The target is an HPt domain-containing protein. Its binding site combines short stretches of helix with neighbouring loops, and offers both hydrophobic and polar groups.

Target sequence: MNSSFDRQRSLEELEGRRWPEPSPDATDLVKSVHALRARPIGLLGVEELRRLIGQDVGLPFLLPLALEILRDTAPAQADGGFYDDDLLSAVLTVDPATWVHAPHLAQELKGVLAALSDMSPYIESDIRSFMRAASG

The starting design is a 70-residue helical minibinder: MPEELSPEDLIEAMEIQEKAFKAKDAKESAEVILEAAKKNPTITEFIFRKFWSDMDEERRREFIEALKEL

Predicted structure:
Amino acid sequence: MNSSFDRQRSLEELEGRRWPEPSPDATDLVKSVHALRARPIGLLGVEELRRLIGQDVGLPFLLPLALEILRDTAPAQADGGFYDDDLLSAVLTVDPATWVHAPHLAQELKGVLAALSDMSPYIESDIRSFMRAASG
Amino acid sequence: MPEELSPEDLIEAMEIQEKAFKAKDAKESAEVILEAAKKNPTITEFIFRKFWSDMDEERRREFIEALKEL
Repeated sequence: MNSSFDRQRSLEELEGRRWPEPSPDATDLVKSVHALRARPIGLLGVEELRRLIGQDVGLPFLLPLALEILRDTAPAQADGGFYDDDLLSAVLTVDPATWVHAPHLAQELKGVLAALSDMSPYIESDIRSFMRAASG
Repeated sequence: MPEELSPEDLIEAMEIQEKAFKAKDAKESAEVILEAAKKNPTITEFIFRKFWSDMDEERRREFIEALKEL
């Protein structure tokens, strides 16, 4: 069953806008984000989601997808691997106004965090920042 | 959702991030961030938040000390 958004659509389609074409000299980050905005959101994997969310891109459409992934992977951390926190870190460091405007997503993220253990020191810092933003 | 940076501002901010990340030391990173903030204050919160969140405690100390020198 698909999310509430059509996963066959790209961010360009869902937002109804296209960014300017990047210059040939643009950084790899700029070029990749531009290209990923044209890909159907259902085809974005963990690394692509991390990259977009890490730049506050497409948050209304991508955060639900990222939280779905994080919920599904949290039990694996309890089973004895070091948790790969790149997607989580990106989600924790989005524009803090996000959590004021979308408290249901903040509650989902709190649920994910409650299931985690053995987190790295820098993810702990990101969690503190998120908790401050989400408590307001 | 919160008000987003324009595509043009976000693209500029991403280029500043990568430039600061590739800088040779914390002083050069701080210079890159500060010069960008002076030229386009609109991106200041974004680039600081994203750059800060990527640093561990030691790198954050180095960055703060570098800022004091500028």

All structures and binding changes here are computed by a model that assesses predicted interfaces; none is measured. Mutations always refer to the binder, and each variant is compared with the working design, the best so far.

The first variant carries P2V, E8D, F46I and R60Q. Binder Pro2 rests on target Ala97, Thr98 and His101, and Phe46 on target Gln55 and Asp56, while Glu8 and Arg60 only graze the target. The variant ranks lower and has no reliable pose. Losing the aromatic ring at 46 may matter, but the mutations cannot be separated.

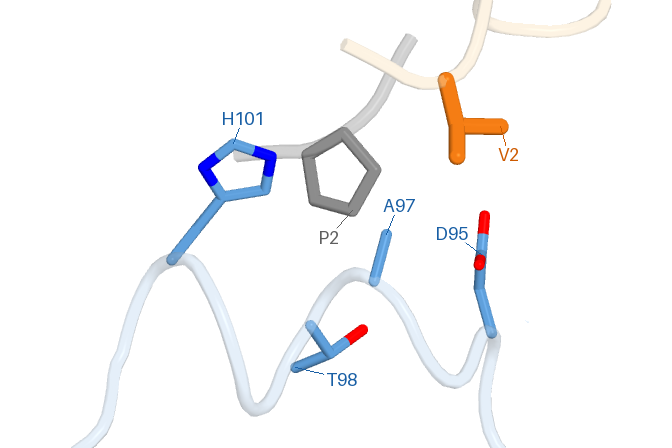
P2V is laid onto the earlier design's pose near target Asp95, Ala97, Thr98 and His101, with the old side chain gray, the new one orange and target residues blue. Here and below, any dashes link polar atoms that lie close in one sampled model; a bond that most other predictions lack is treated as absent in the text.

Next come Q17M and R49K. Binder Gln17 hydrogen-bonds to target Gln55. Arg49 forms a salt bridge with target Asp56, bonds to the Thr93 backbone and lies against Asp95 and Pro96. Predicted binding weakens sharply, and the model cannot place the binder with confidence. Methionine lacks glutamine's amide, and lysine has less reach than arginine; either could contribute.

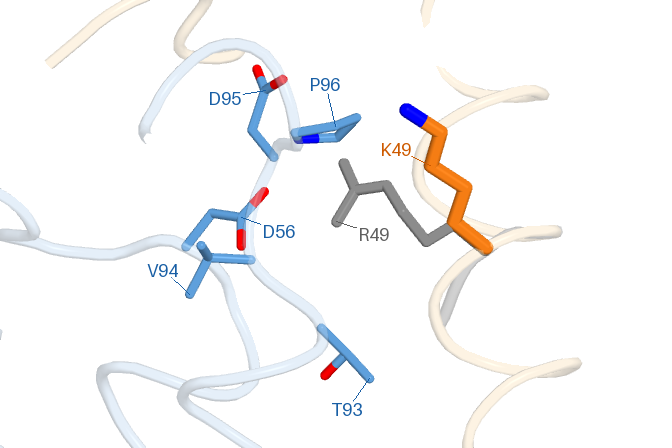
R49K is laid onto the earlier design's pose beside target Asp56 and Thr93 through Pro96.

E15Q is paired with K50M. Binder Glu15 sits against target Thr27 and Val30, while Lys50 pairs with target Asp56 and bonds to the Gly54 and Thr93 backbones. By the model, this variant is far less likely to bind, and its pose is uncertain. Methionine offers neither charge nor a hydrogen-bond donor, making the change at 50 the likelier cause.

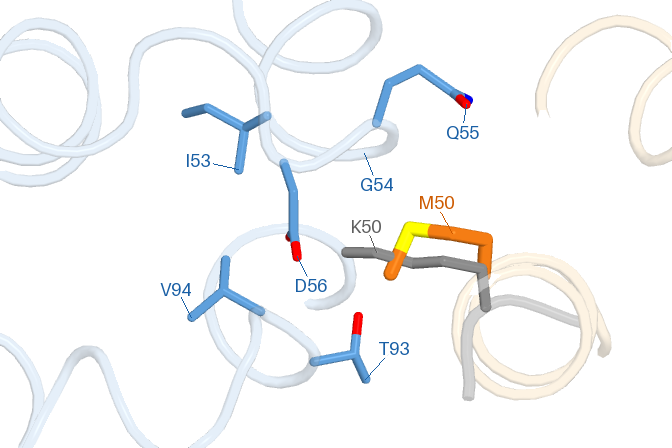
K50M is shown with target Ile53 through Asp56, Thr93 and Val94.

P7I and E18H both fall in the binder's first helix. Pro7 touches target Trp19; Glu18 hydrogen-bonds to target Thr27 and the Leu29 backbone. The ranking is essentially unchanged, and the starting design stays. Ile7 reaches both Trp19 and Arg17 of the target, while His18 leans on Thr27 without the hydrogen bonds. A gain may offset a loss, or neither may matter much.

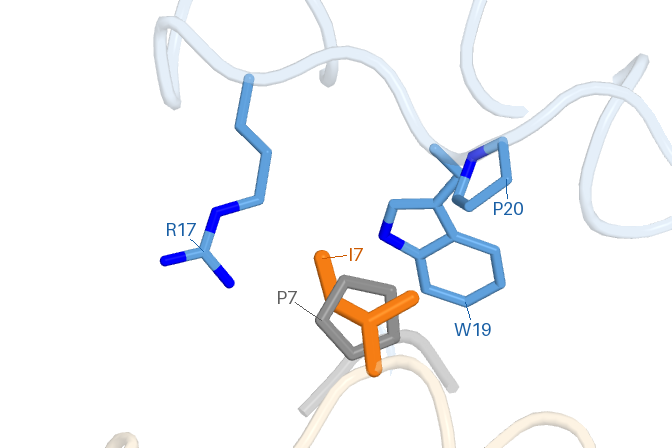
P7I is shown with target Arg17, Trp19 and Pro20.

L10D and I11V alter binder residues that both lie against target Trp19, with Ile11 also reaching Val30. The pair is predicted to weaken binding greatly, and no dependable pose emerges. A charge beside the tryptophan ring and a shorter neighbour probably spoil this hydrophobic patch.

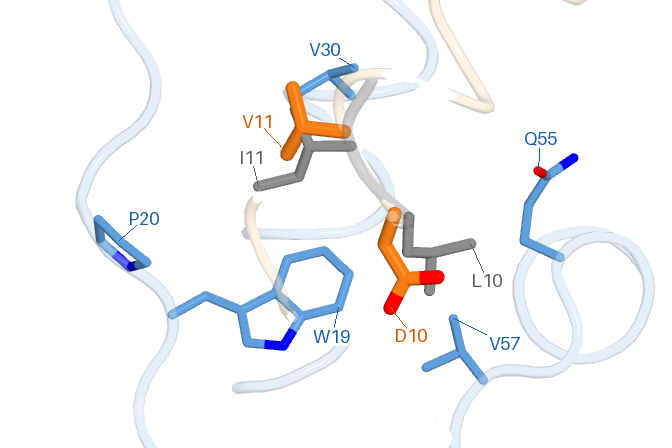
I11V and L10D are shown with target Trp19, Pro20, Val30, Gln55 and Val57.

Another variant combines M1R and E45I. Binder Met1 touches target Pro60, and Glu45 brushes target Pro96. It ranks lower. Neither new residue holds a steady contact with the target, but such peripheral changes leave the cause unclear.

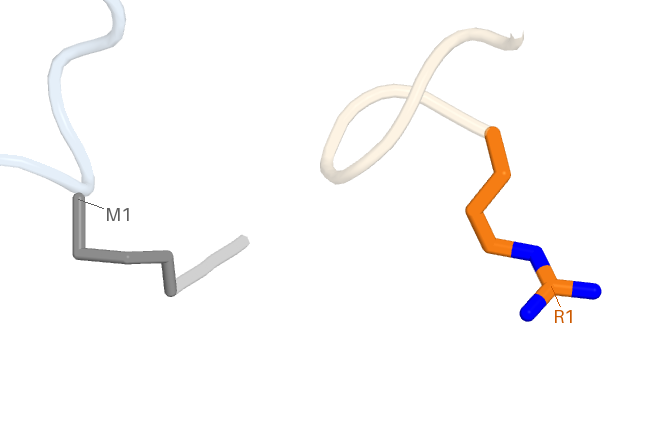
M1R is shown with the old binder laid onto the new pose, and no target residue close enough to draw.

P2S accompanies a second try of E15Q. Binder Pro2 lies by target Ala97, Thr98 and His101, and Glu15 by target Thr27 and Val30. Predicted binding holds about level, so the working design stays. Ser2 merely skims target Asp95, Gln15 keeps the old packing, and binder Glu18 gains contact with target Leu29. Glutamine's apparent tolerance here points further toward K50M as the earlier problem.

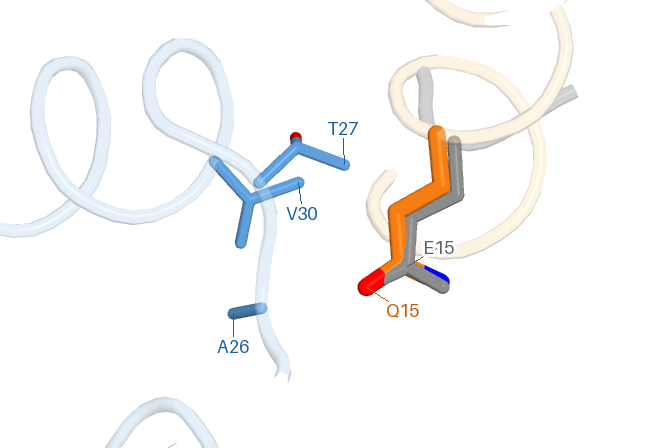
E15Q is shown with target Ala26, Thr27 and Val30.

E8D, E15D, Q17D and E18W arrive together. Binder Glu8 grazes target Pro20, Glu15 touches target Thr27 and Val30, Gln17 bonds to target Gln55, and Glu18 bonds to Thr27 and the Leu29 backbone. The variant ranks far lower, without a trustworthy pose. Tryptophan may crowd the Thr27 loop, and aspartate may not reach Gln55, though no single mutation can be blamed.

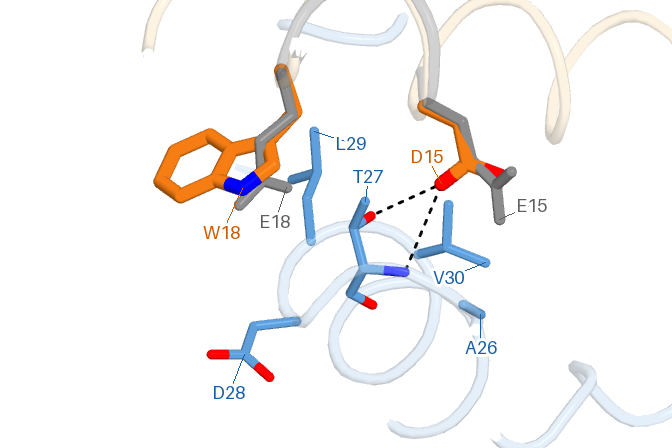
E15D and E18W are shown with target Ala26 through Val30.

E15N and Q17S shorten the binder side chains that meet target Thr27 and Val30, and target Gln55, respectively. The model finds this variant less likely to bind. Asn15 hydrogen-bonds to the side chain and backbone of Thr27 but leaves Val30, and Ser17 loses touch with the target. The lost contacts may outweigh the new bonds.

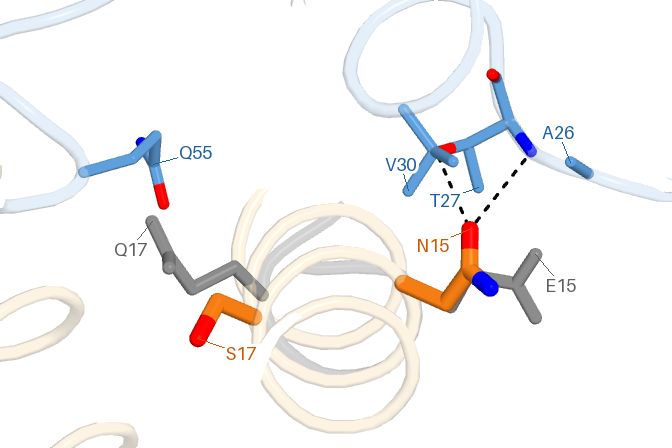
E15N and Q17S are shown with target Ala26, Thr27, Val30 and Gln55.

M1S and E18D replace binder Met1, which touches target Pro60, and Glu18, which bonds to target Thr27 and the Leu29 backbone. The variant ranks higher and becomes the working design. Ser1 just brushes target Asp95, and Asp18 rests on Thr27 without the earlier bonds. These contacts do not explain the gain.

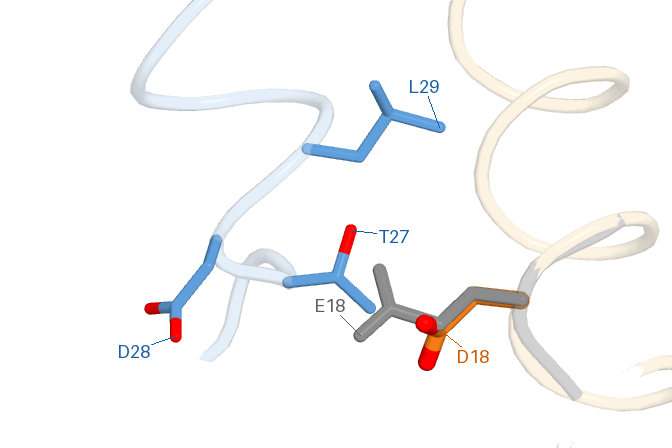
E18D is shown with target Thr27, Asp28 and Leu29.

On this background come P7V and E15D. Binder Pro7 touches target Trp19, and Glu15 now bonds to the side chain and backbone of target Thr27 while touching Val30. The pair is predicted to strengthen binding, and both mutations are kept. Val7 and Asp15 preserve those contacts. Binder Asp18 also settles against target Leu29 and bonds to its backbone, and binder Lys19 reaches Thr27. The shorter acid may let the helix sit closer, although valine could share the credit. E15D alone probably does not account for the earlier failure that included it.

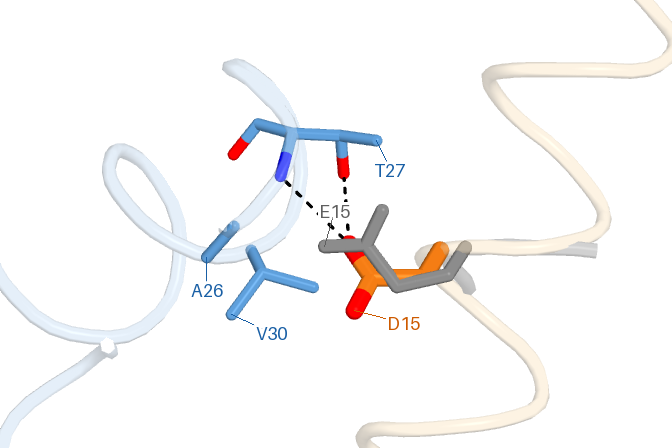
E15D is shown with target Ala26, Thr27 and Val30.

D18Y, K19L, R49K and K50H span both contacting helices. Binder Asp18 and Lys19 meet target Thr27, with Asp18 also bonding to Leu29; Arg49 and Lys50 both pair with target Asp56 and bond to nearby backbone. The ranking falls steeply. Tyr18 loses the Leu29 bond, Leu19 still touches Thr27, and Lys49 keeps its salt bridge and Thr93 bond. His50 has only a hydrogen bond to Asp56 in place of the salt bridge, and no longer bonds to Thr93. Binder Lys22 also parts from target Asp28, and Ser53 from Thr93. Weaker charge pairing is one plausible cause.

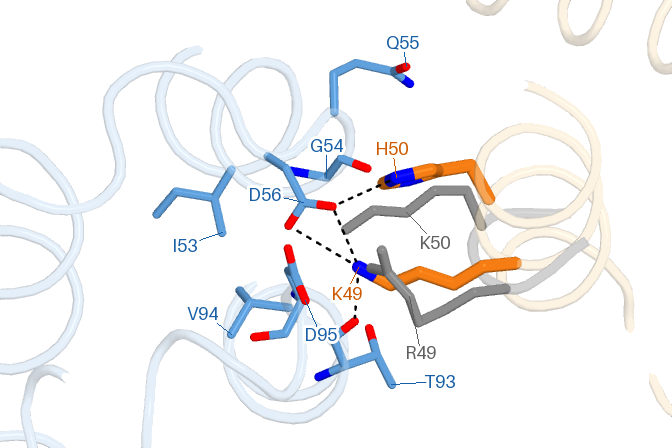
K50H and R49K are shown with target Ile53 through Asp56 and Thr93 through Asp95.

With P2R and D15F, the residues replaced are binder Pro2, now without a steady contact, and Asp15, which bonds to target Thr27 and touches Val30. The model rates binding as far less likely. Arg2 gains a salt bridge with target Asp95, but Phe15 only leans on Thr27. Binder Asp18 leaves target Leu29, and Lys19 leaves Thr27, suggesting that the ring pushes the helix away.

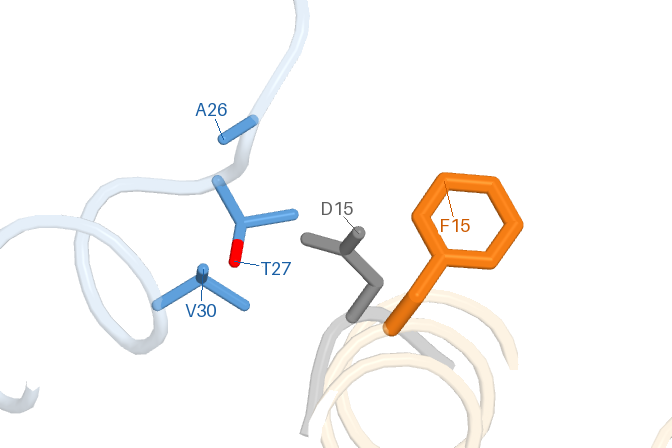
D15F is shown with target Ala26, Thr27 and Val30.

I11E and K50Y change binder Ile11, set against target Trp19 and Val30, and Lys50, the partner of target Asp56 and the Gly54 and Thr93 backbones. A large loss of binding is predicted, with no settled pose. Putting a charge in the hydrophobic patch and removing one beside Asp56 could each be costly.

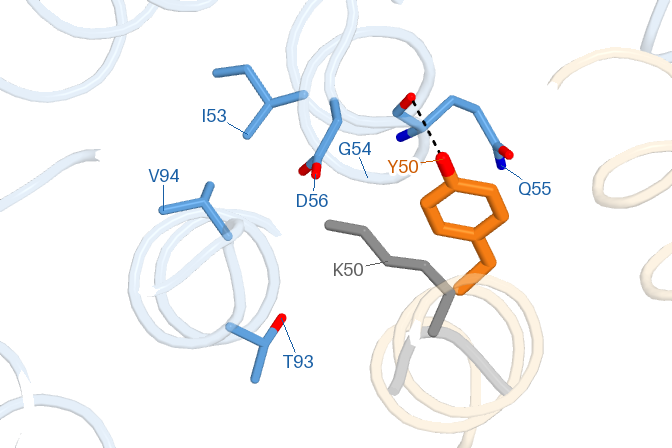
K50Y is shown with target Ile53 through Asp56, Thr93 and Val94.

The next variant carries P2T, E4D, F46Y and S53A. Binder Pro2 and Glu4 have no steady contacts, Phe46 lies on target Gln55 and Asp56, and Ser53 touches target Thr93. It ranks higher and becomes the working design. Tyr46 keeps the ring's packing and adds hydrogen bonds to the side chain and backbone of Gln55. Thr2 bonds to target Asp56 and, through its backbone, Asp95. Ala53 stays on Thr93, its backbone bonding to target Tyr122, while Asp4 remains free. Binder Ser1 and Glu3 gain bonds to target Asp95 and His101, respectively. The added hydroxyls seem well suited to this polar surface, though neither is tested alone.

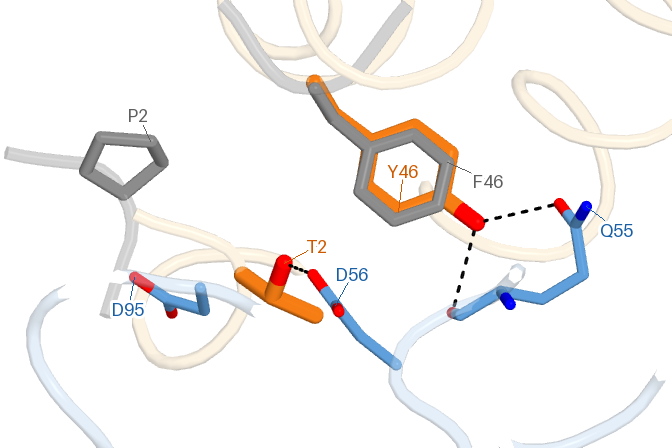
F46Y and P2T are shown with target Gln55, Asp56 and Asp95.

A53L and M55V follow. Binder Ala53 touches target Thr93 and bonds through its backbone to target Tyr122, which binder Met55 barely reaches. By the model, the variant is more likely to bind, and both mutations carry forward. Leu53 stays on Thr93 without the Tyr122 bond, Val55 makes no steady contact, and binder Arg49 gains a bond to the target Val94 backbone. Elsewhere, Met14 leaves target Leu29, Asp18 loses its bond there, and Lys22 loses its salt bridge to target Asp28. Leucine may cover Thr93 more fully, but the mixed changes leave the reason uncertain.

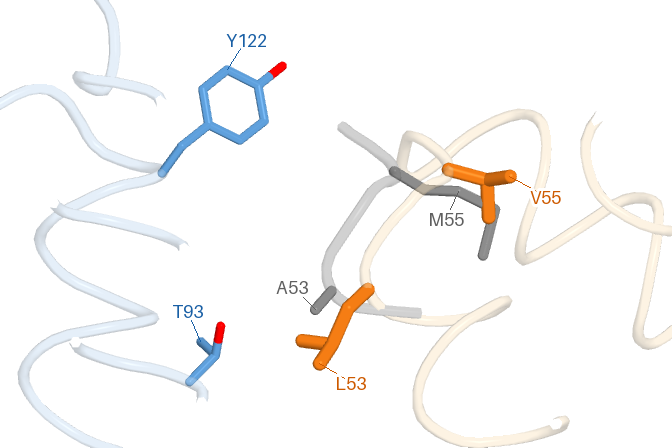
A53L and M55V are shown with target Thr93 and Tyr122.

E8I, M14Y, Q17R and K50S are then combined. Binder Glu8 has no steady contact, Met14 nestles among target Trp19, Val33 and Gln55, Gln17 now only skims target Leu29 and Gln55, and Lys50 pairs with target Asp56. The variant ranks far lower and cannot be placed reliably. Serine cannot form the salt bridge, and tyrosine may fit poorly where flexible methionine sits.

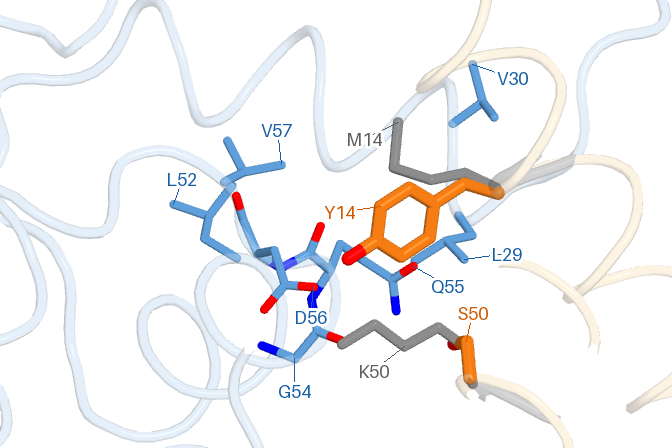
M14Y and K50S are laid onto the earlier design's pose near target Leu29, Val30, Leu52 and Gly54 through Val57.

The best design overall carries M1S, P2T, E4D, P7V, E15D, E18D, F46Y, S53L and M55V relative to the start. It ranks far higher than the starting design, with a confidently predicted interface.

Final sequence: STEDLSVEDLIEAMDIQDKAFKAKDAKESAEVILEAAKKNPTITEYIFRKFWLDVDEERRREFIEALKEL

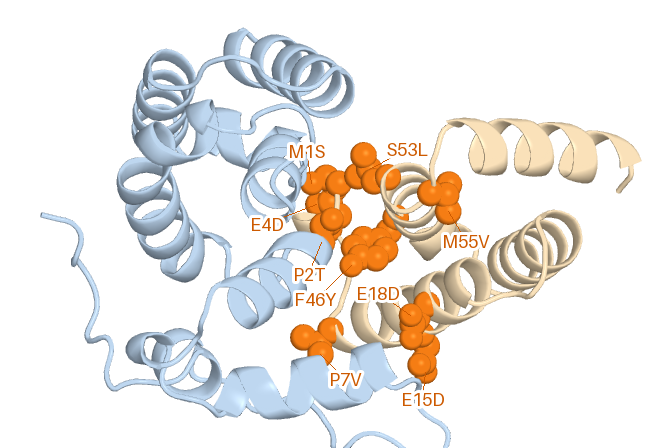
The final complex is shown with the target pale blue, the binder pale orange and side chains that differ from the start as orange spheres.

For this target, the predictions favor hydrophobic side chains around its Trp19, Val30 and Val33, supplied by binder Val7, Leu10, Ile11 and Met14. Beside target Thr27 and Leu29, they favor short acids at binder positions 15 and 18. The target's Gly54 to Asp56 stretch and Thr93 region suit binder Tyr46, Arg49, Lys50 and Leu53: an aromatic ring that can hydrogen-bond, long positive side chains that reach Asp56 or backbone oxygens, and a hydrophobic cover for Thr93. Small hydroxyl-bearing residues at binder positions 1 and 2 add predicted bonds to target Asp95 and Asp56.

The predictions disfavor charges at binder positions 10 and 11, large aromatic rings at 14, 15 and 18, and any tested replacement of Gln17, Arg49 or Lys50. The warning is most consistent for Lys50, whose every substitution accompanies a large predicted loss. Because all variants combine mutations, each of these preferences is an inference.